# Side-chain swaps in a minibinder against an FTP domain-containing protein

A phenylalanine on a strand near the C terminus sits at the heart of this site, among aromatic and aliphatic neighbours. The target is an FTP domain-containing protein from an Acidobacteriota bacterium, and the binder is a 69-residue minibinder. All structures and binding effects here are computed predictions, with no experimental measurements behind them.

Target sequence: MLLLLAGISAKLLAQDQKSPNHEERAKAVNVVRLINTAELWYNKGTTTKNGEIDAHGRYASWDELNNSGVLKTVQSQLAMVKDLQVSAKPEVIQGYHLDLLVSADGKSYSVALHDTRDGDGLFSVFSDQNGIIFLGSPL

Starting binder: GRLFRYEAIMTAGDLRRLLKQAKEENPEEAAKAERDLEAMGLEDDELVYVVVDGENPYDPEKITLRRVR

Backbone model:
Amino acid sequence: MLLLLAGISAKLLAQDQKSPNHEERAKAVNVVRLINTAELWYNKGTTTKNGEIDAHGRYASWDELNNSGVLKTVQSQLAMVKDLQVSAKPEVIQGYHLDLLVSADGKSYSVALHDTRDGDGLFSVFSDQNGIIFLGSPL
Amino acid sequence: GRLFRYEAIMTAGDLRRLLKQAKEENPEEAAKAERDLEAMGLEDDELVYVVVDGENPYDPEKITLRRVR
Repeated sequence: MLLLLAGISAKLLAQDQKSPNHEERAKAVNVVRLINTAELWYNKGTTTKNGEIDAHGRYASWDELNNSGVLKTVQSQLAMVKDLQVSAKPEVIQGYHLDLLVSADGKSYSVALHDTRDGDGLFSVFSDQNGIIFLGSPL
Repeated sequence: GRLFRYEAIMTAGDLRRLLKQAKEENPEEAAKAERDLEAMGLEDDELVYVVVDGENPYDPEKITLRRVR
């Protein structure tokens, strides 16, 4: 399922190739892919070559994703995100601010990356537990 | 908050699931989008181009559907 959604997001990014900021926007999309995969593995568990990640039964905050090591585990297994340099700070990559929100019952989350360079955010990436990645611009 | 124009390409099946969630926030707009989707005559695995104007894609003020081709 996530591979199909990643392919659909790549099609939208191909349409974005005329943008002067395409490479940075593609990186932001890949950060959201990383987070979606990490949330899935944190919540439902998974098996890797180096062992198992136990299911937590809920989605994780940004701090929990960082502290659990699941982000690095995803990067070790998923080639498209392996080279991302992601900070634990709110500016997770240069020029983008992360909003990761988990519902009170832990059964849903939303993730948004907002381009902060002009104050209004000319580009954002949004997703949630359904795995669909939206590309956004301010109205 | 601020309104955004969100764009995605998804299957018709995924869109039906999204619209169930959107119906909780804006039932009139979600029902309109459901009728628009039905009129397109797509199989569940066929793709649809979706534009959502709103604070986020699941709290829509307007949903527009287009064919992918």

That phenylalanine, target Phe134, meets binder Tyr6, Ala8, Met10, Leu18 and Pro57. The binder's first strand pairs with the target backbone at Leu135 and Ser137, its first helix lies against target Ile132, and a loop covers target Phe126. Each mutant is made from and compared with the current lead, initially the starting binder.

## Tryptophan in place of Arg2, asparagine in place of Gln21, tyrosine in place of Leu47, threonine in place of Pro57

This mutant ranks far lower. In the lead, Arg2 hydrogen-bonds to the backbone of target Asp120 and Gln21 to target Asn130, while Leu47 touches target Ile8 and Pro57 rests against target Phe126 and Phe134. The mutant cannot be placed reliably, so the costly swap is unknown.

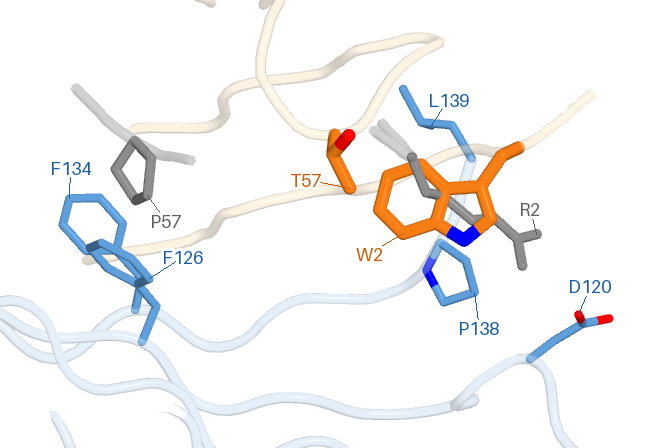
Tryptophan in place of Arg2 and threonine in place of Pro57, overlaid on the earlier pose, with old side chains gray, new ones orange and target Asp120, Phe126, Phe134 and Pro138 blue. Only one of the repeated predictions is pictured each time, with dashes for its possible hydrogen bonds; the discussion ignores those that don't recur across predictions.

## Valine in place of Met10

The swap is predicted to impair binding. From the first strand, Met10 reaches target Ile132 and Phe134, whereas valine reaches only Ile132. Binder Leu18 also leaves Phe134 for target Asn130 and Ile132. Valine generally suits strands but seems too short here.

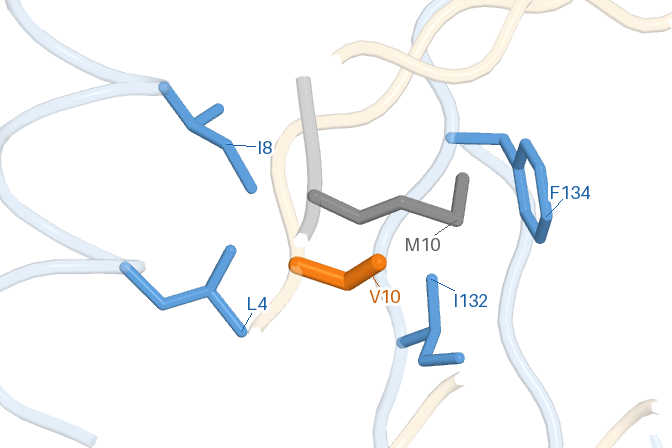
Valine in place of Met10, with target Ile132 and Phe134.

## Leucine in place of Met10

Leucine also ranks lower. It keeps target Ile132, but both it and binder Leu18 lose target Phe134. Since leucine is about as bulky as methionine, the likely requirement is the reach of a flexible, unbranched chain.

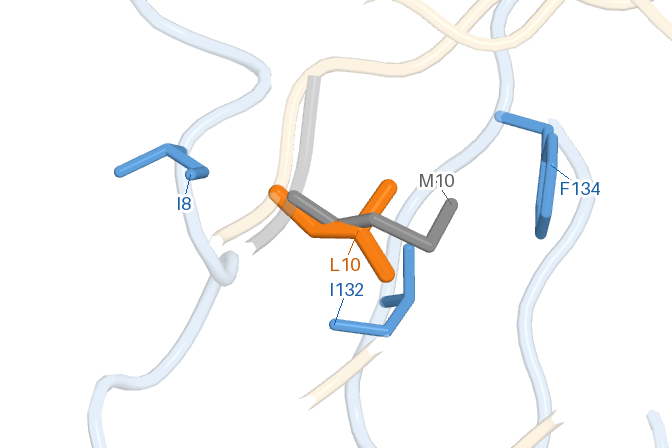
Leucine in place of Met10, beside target Ile8, Ile132 and Phe134.

## Lysine in place of Met10

Lysine is predicted to destabilize the complex severely, and no dependable pose emerges. It has the length and flexibility of methionine, but would probably bring a charge against nonpolar target Ile132 and Phe134, where shedding water is costly.

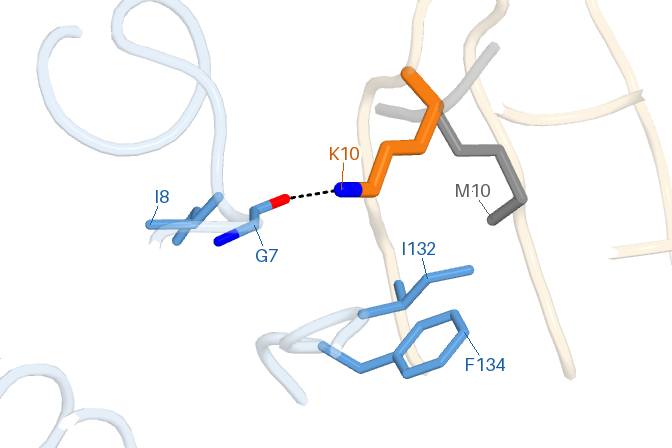
Lysine in place of Met10, with target Ile132 and Phe134.

## Phenylalanine in place of Leu3, lysine in place of Asp14, alanine in place of Arg17 and of Gln21

Together these swaps rank far lower. The binder shifts: Leu3 holds target Leu139 through packing and a backbone hydrogen bond, but Phe3 only grazes target residues 131 to 133. The three swapped helix positions make no lasting contact, giving up target Ile132 and Asn130, and binder Met10 and Leu18 come off target Phe134. No one swap can be blamed.

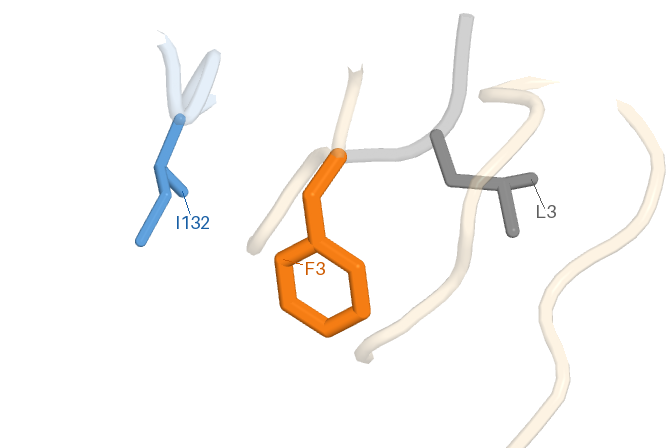
Phenylalanine in place of Leu3 near target Ile132, with the old binder overlaid on the new pose.

## Leucine in place of Asp14

This single swap is predicted to impair binding greatly. Asp14, in the helix, lies against target Ile132, which might seem a natural partner for leucine. Instead the binder docks differently, with Leu14 against target Leu40, Lys44 and Thr46. Added hydrophobic surface may favor a competing pose.

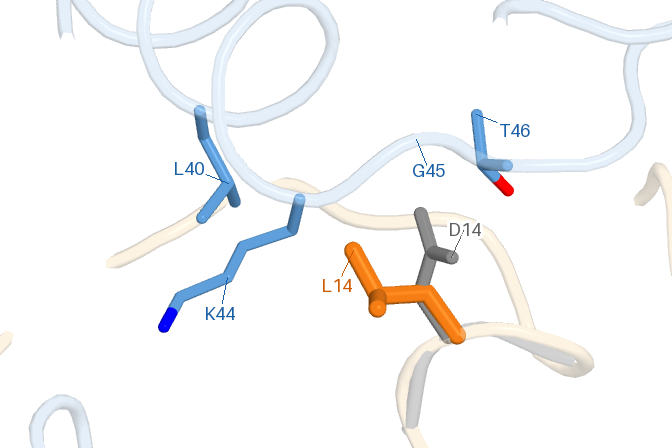
Leucine in place of Asp14 by target Leu40, Lys44 and Thr46, with the old binder overlaid on the new pose.

## Lysine in place of Phe4, proline in place of Glu7, serine in place of Asp14, glutamine in place of Leu47

The mutant ranks far below the current lead and has no trustworthy pose. In the lead, Phe4 covers target Ser137 and Pro138, Asp14 meets target Ile132, and Leu47 meets target Ile8. Glu7 pairs with the backbone of target Leu135, so proline, which lacks an amide hydrogen, is a plausible but unproven cause.

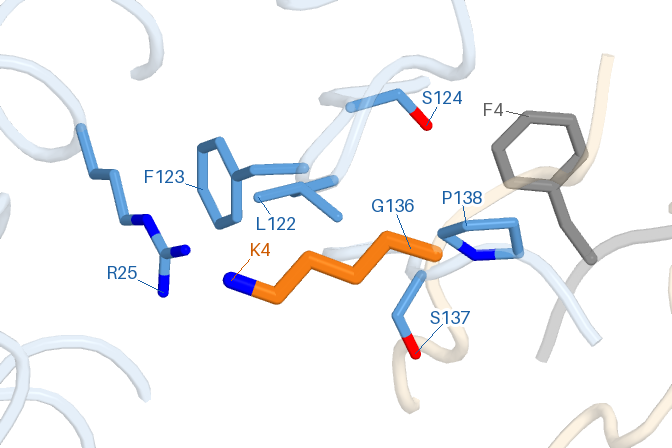
Lysine in place of Phe4, overlaid on the earlier pose near target Ser124, Ser137 and Pro138.

## Phenylalanine in place of Tyr58

Predicted binding is essentially unchanged, and the swap is not kept. The ring of this loop residue still lies against target Phe126 and Asp128, but the hydrogen bond to target Asn130 disappears. That bond appears dispensable, or is offset by new contacts from binder Leu18 to target Asn130 and Ile132.

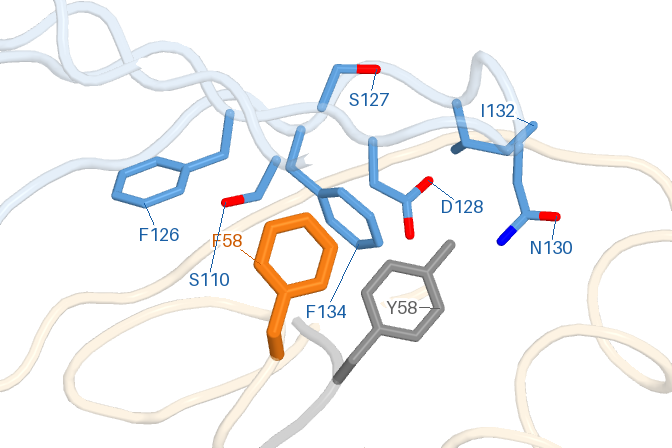
Phenylalanine in place of Tyr58, with target Phe126, Asp128 and Asn130.

## Aspartate in place of Glu7, alanine in place of Ile9, histidine in place of Asn56, aspartate in place of Tyr58

The combination is predicted to destabilize the complex. Asp7 keeps the backbone bond to target Leu135, but Ala9 only brushes target Ile8, where isoleucine covers target Ile8, Lys11 and Leu12. His56 scarcely reaches target Phe126. Asp58 still touches that ring but puts a like charge near target Asp128. Binder Leu18 also loses target Phe134, and Tyr49 loses target Leu12. Thinner packing and repulsion may both contribute.

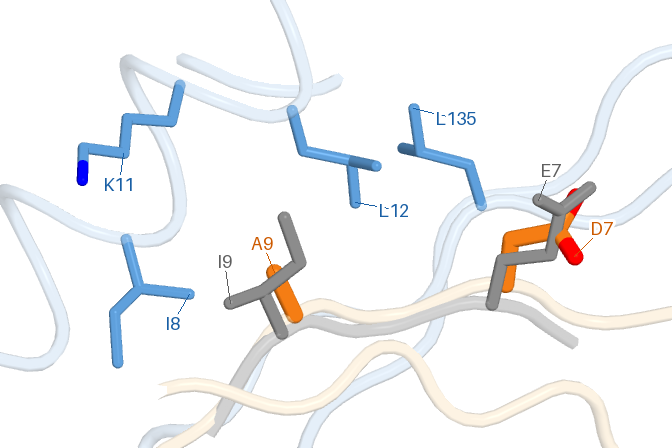
Aspartate in place of Glu7 and alanine in place of Ile9, with target Ile8, Lys11, Leu12 and Leu135.

## Phenylalanine in place of Ala8

With this swap the design ranks far lower and cannot be docked with confidence. Ala8 sits in the first strand directly against target Phe134, in a space that probably fits a methyl group but not a ring.

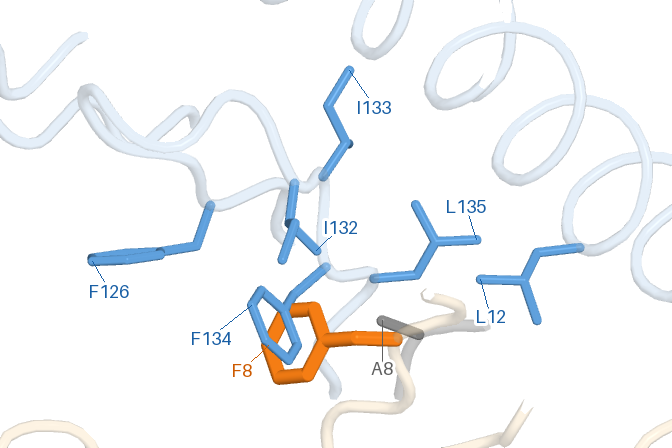
Phenylalanine in place of Ala8, overlaid on the earlier pose beside target Phe126 and Phe134.

## Tyrosine in place of Arg2 and of Arg5, valine in place of Leu18, aspartate in place of Val68

These swaps are predicted to impair binding severely. In the lead, Arg2 and Arg5 bond to the target backbone at Asp120 and Ser137, Leu18 meets target Phe134, and Val68 grazes target Lys11. The mutant's pose is too uncertain for contacts to explain the loss.

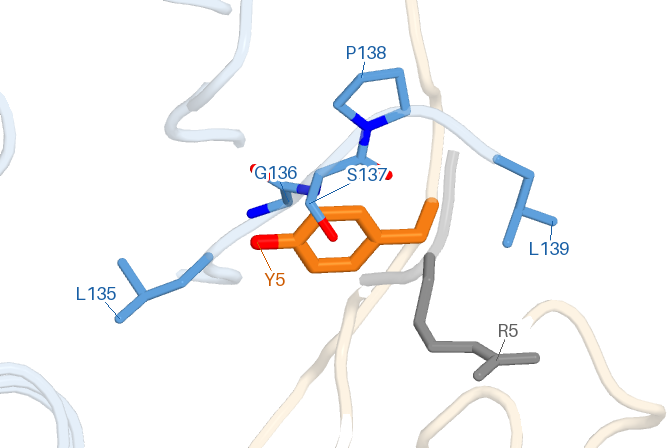
Tyrosine in place of Arg5, overlaid on the earlier pose along target Leu135 to Leu139.

## Leucine in place of Tyr58

Leucine is predicted to improve binding, and this mutant becomes the current lead. Leu58 keeps target Phe126 while giving up tyrosine's contacts with target Asp128 and Asn130. In the binder helix, Arg17 now hydrogen-bonds to Asn130, and Leu18 settles against Asn130 and target Ile132. A smaller nonpolar side chain may let the helix fit better, which would explain why phenylalanine brings no similar gain.

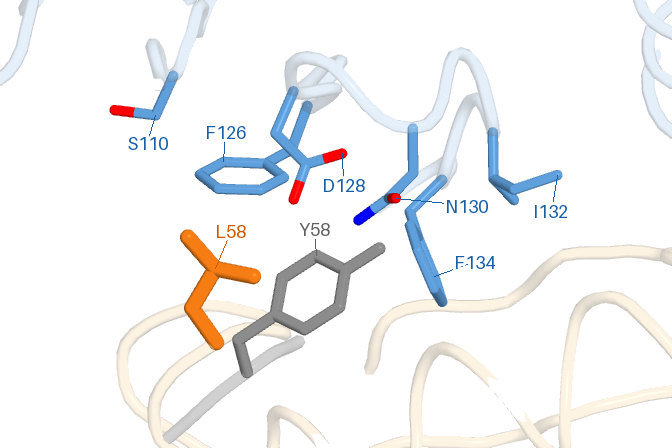
Leucine in place of Tyr58, with target Phe126, Asp128, Asn130 and Ile132.

## Alanine in place of Glu7 and of Met10, aspartate in place of Leu18, tyrosine in place of Asp53

This mutant ranks far lower. Ala7 retains the backbone bond and Tyr53 still meets target Leu139, but Ala10 falls short of target Phe134. Asp18 hydrogen-bonds to target Asn130 while bringing negative charge close to target Asp128. In the binder loop, Asn56 loses target Phe126 and Pro57 loses Phe134. These losses and the repulsion seem to outweigh new contacts from binder Gln21 and Val52.

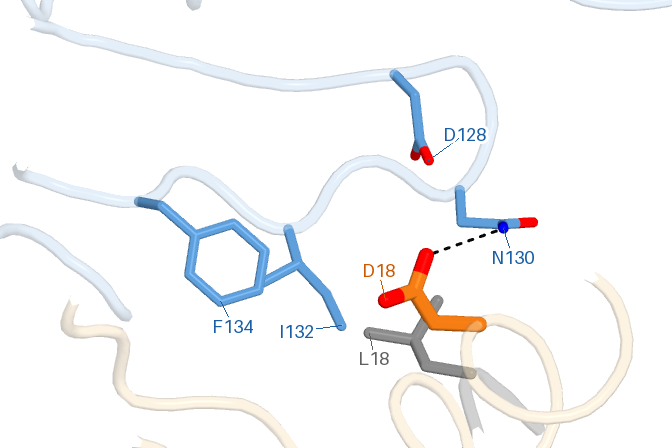
Aspartate in place of Leu18, among target Asp128, Asn130, Ile132 and Phe134.

## Serine in place of Gly1, tyrosine in place of Phe4, tryptophan in place of Tyr6, lysine in place of Glu7

The set is predicted to stabilize the complex, and all four swaps join Leu58 in the current lead. Trp6 keeps tyrosine's contacts with target Phe126, Phe134 and Gly136, and its larger ring extends to target Ser124, Val125 and Leu135. Tyr4 adds packing and a hydrogen bond with target His114, and Leu58 gains target Asp128. Lys7 preserves the backbone pairing, while position 1 stays free of lasting contact. Broader aromatic packing is a plausible explanation, though no swap is tested alone here.

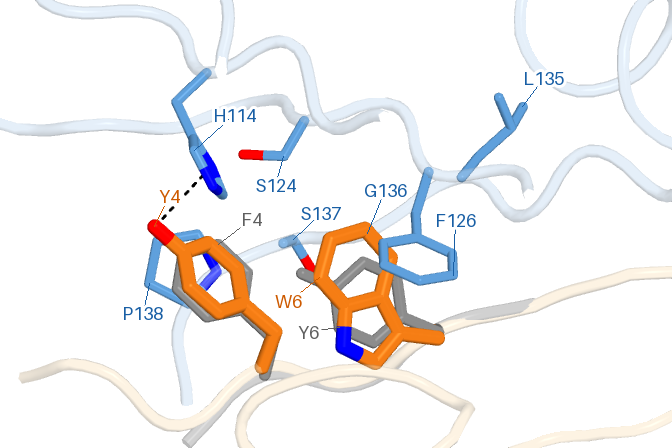
Tryptophan in place of Tyr6 and tyrosine in place of Phe4, with target His114, Ser124, Phe126 and Pro138.

## Leucine in place of Tyr4, proline in place of Lys7, leucine in place of Asp14, aspartate in place of Leu58

The result ranks far below the current lead. The binder adopts another pose, with position 4 leaving target His114 and Pro138 for target Leu13, Ile133 and Leu135. Pro7 loses the backbone bond to Leu135, and Asp58 comes away from target Phe126 and Asp128. Leu14 again finds target Leu40 and Lys44, as it does when introduced alone, so it may help drive the move.

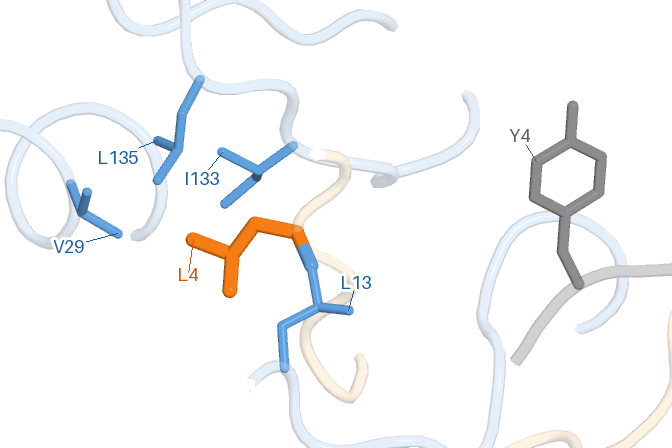
Leucine in place of Tyr4 near target Leu13, Ile133 and Leu135, with the old binder overlaid on the new pose.

## Phenylalanine in place of Trp6, glutamate in place of Asn56, phenylalanine in place of Val68, leucine in place of Arg69

These swaps are predicted to impair binding. Of tryptophan's partners, Phe6 retains only target Phe126 and Phe134. Glu56 and binder Leu58 both lose Phe126, although binder Tyr4 picks it up. Phe68 gains firmer contact with target Lys11, and position 69 remains unengaged. Reduced coverage of the aromatic patch probably outweighs the gain at the edge.

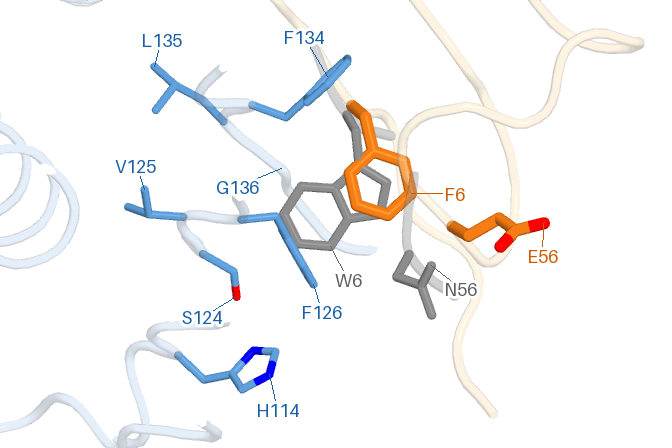
Phenylalanine in place of Trp6 and glutamate in place of Asn56, with target Ser124, Phe126 and Phe134.

## Isoleucine in place of Tyr4

The mutant ranks about level with the current lead, so Tyr4 stays. Ile4 rests on target Gly136 and Ser137, without tyrosine's contacts to target His114, Ser124 and Pro138. The His114 hydrogen bond therefore seems to add little, unless isoleucine's preference for strands compensates.

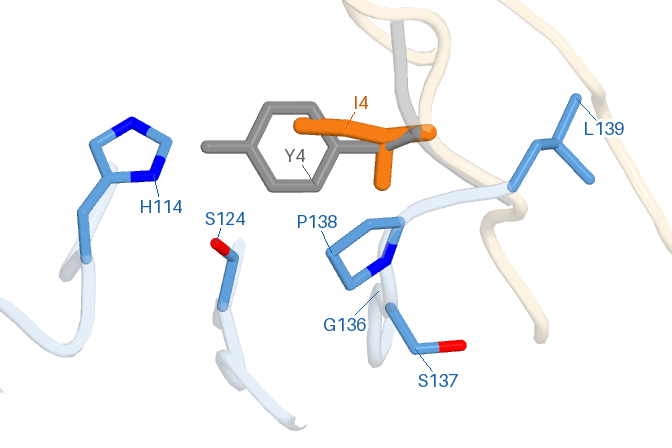
Isoleucine in place of Tyr4, with target His114, Gly136, Ser137 and Pro138.

## Tyrosine in place of Val68

Predicted binding hardly changes, and the swap is not carried forward. Where valine only skims target Lys11, Tyr68 lies against it, as does binder Leu47. Meanwhile Tyr4 loses its hydrogen bond to target His114. Extra contact at this edge appears to bring no net benefit.

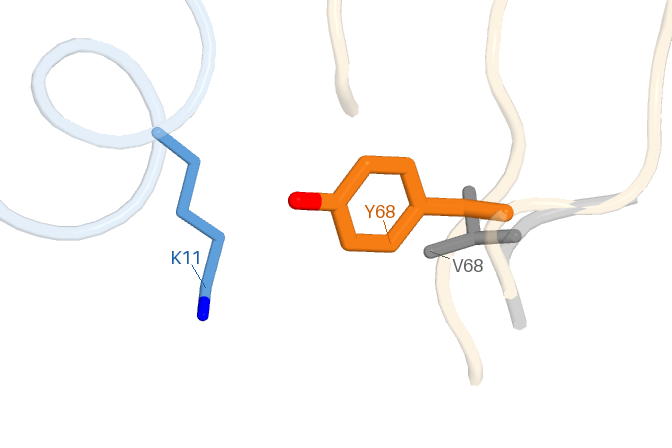
Tyrosine in place of Val68, beside target Lys11.

## The final design and what the target wants

The best design carries serine in place of Gly1, tyrosine in place of Phe4, tryptophan in place of Tyr6, lysine in place of Glu7 and leucine in place of Tyr58. It ranks far higher than the starting binder, and its interface is predicted with confidence.

Final binder: SRLYRWKAIMTAGDLRRLLKQAKEENPEEAAKAERDLEAMGLEDDELVYVVVDGENPLDPEKITLRRVR

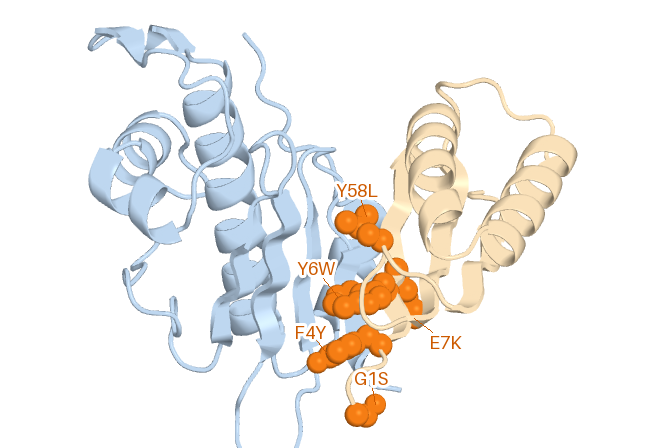
The final complex, with the target pale blue, the binder pale orange and side chains that differ from the start as orange spheres.

The predictions favor a binder that pairs its backbone at positions 3, 5 and 7 with target Leu139, Ser137 and Leu135, and covers target Phe126, Ile132 and Phe134 with nonpolar side chains of fitting size. That means a small alanine at binder position 8, a long, uncharged methionine at 10, and leucine in preference to a ring at 58. Tryptophan at 6, isoleucine at 9, leucine at 18 and proline at 57 also carry the modelled interface, though their evidence comes only from combined swaps. Positions 4 and 68 are more forgiving, accepting isoleucine and tyrosine respectively.

The predictions disfavor a bulky ring at binder position 8, branched or charged residues at 10, and leucine in place of Asp14. With less certainty, they also argue against proline in the pairing strand and against aspartate at 18 or 58, close to target Asp128.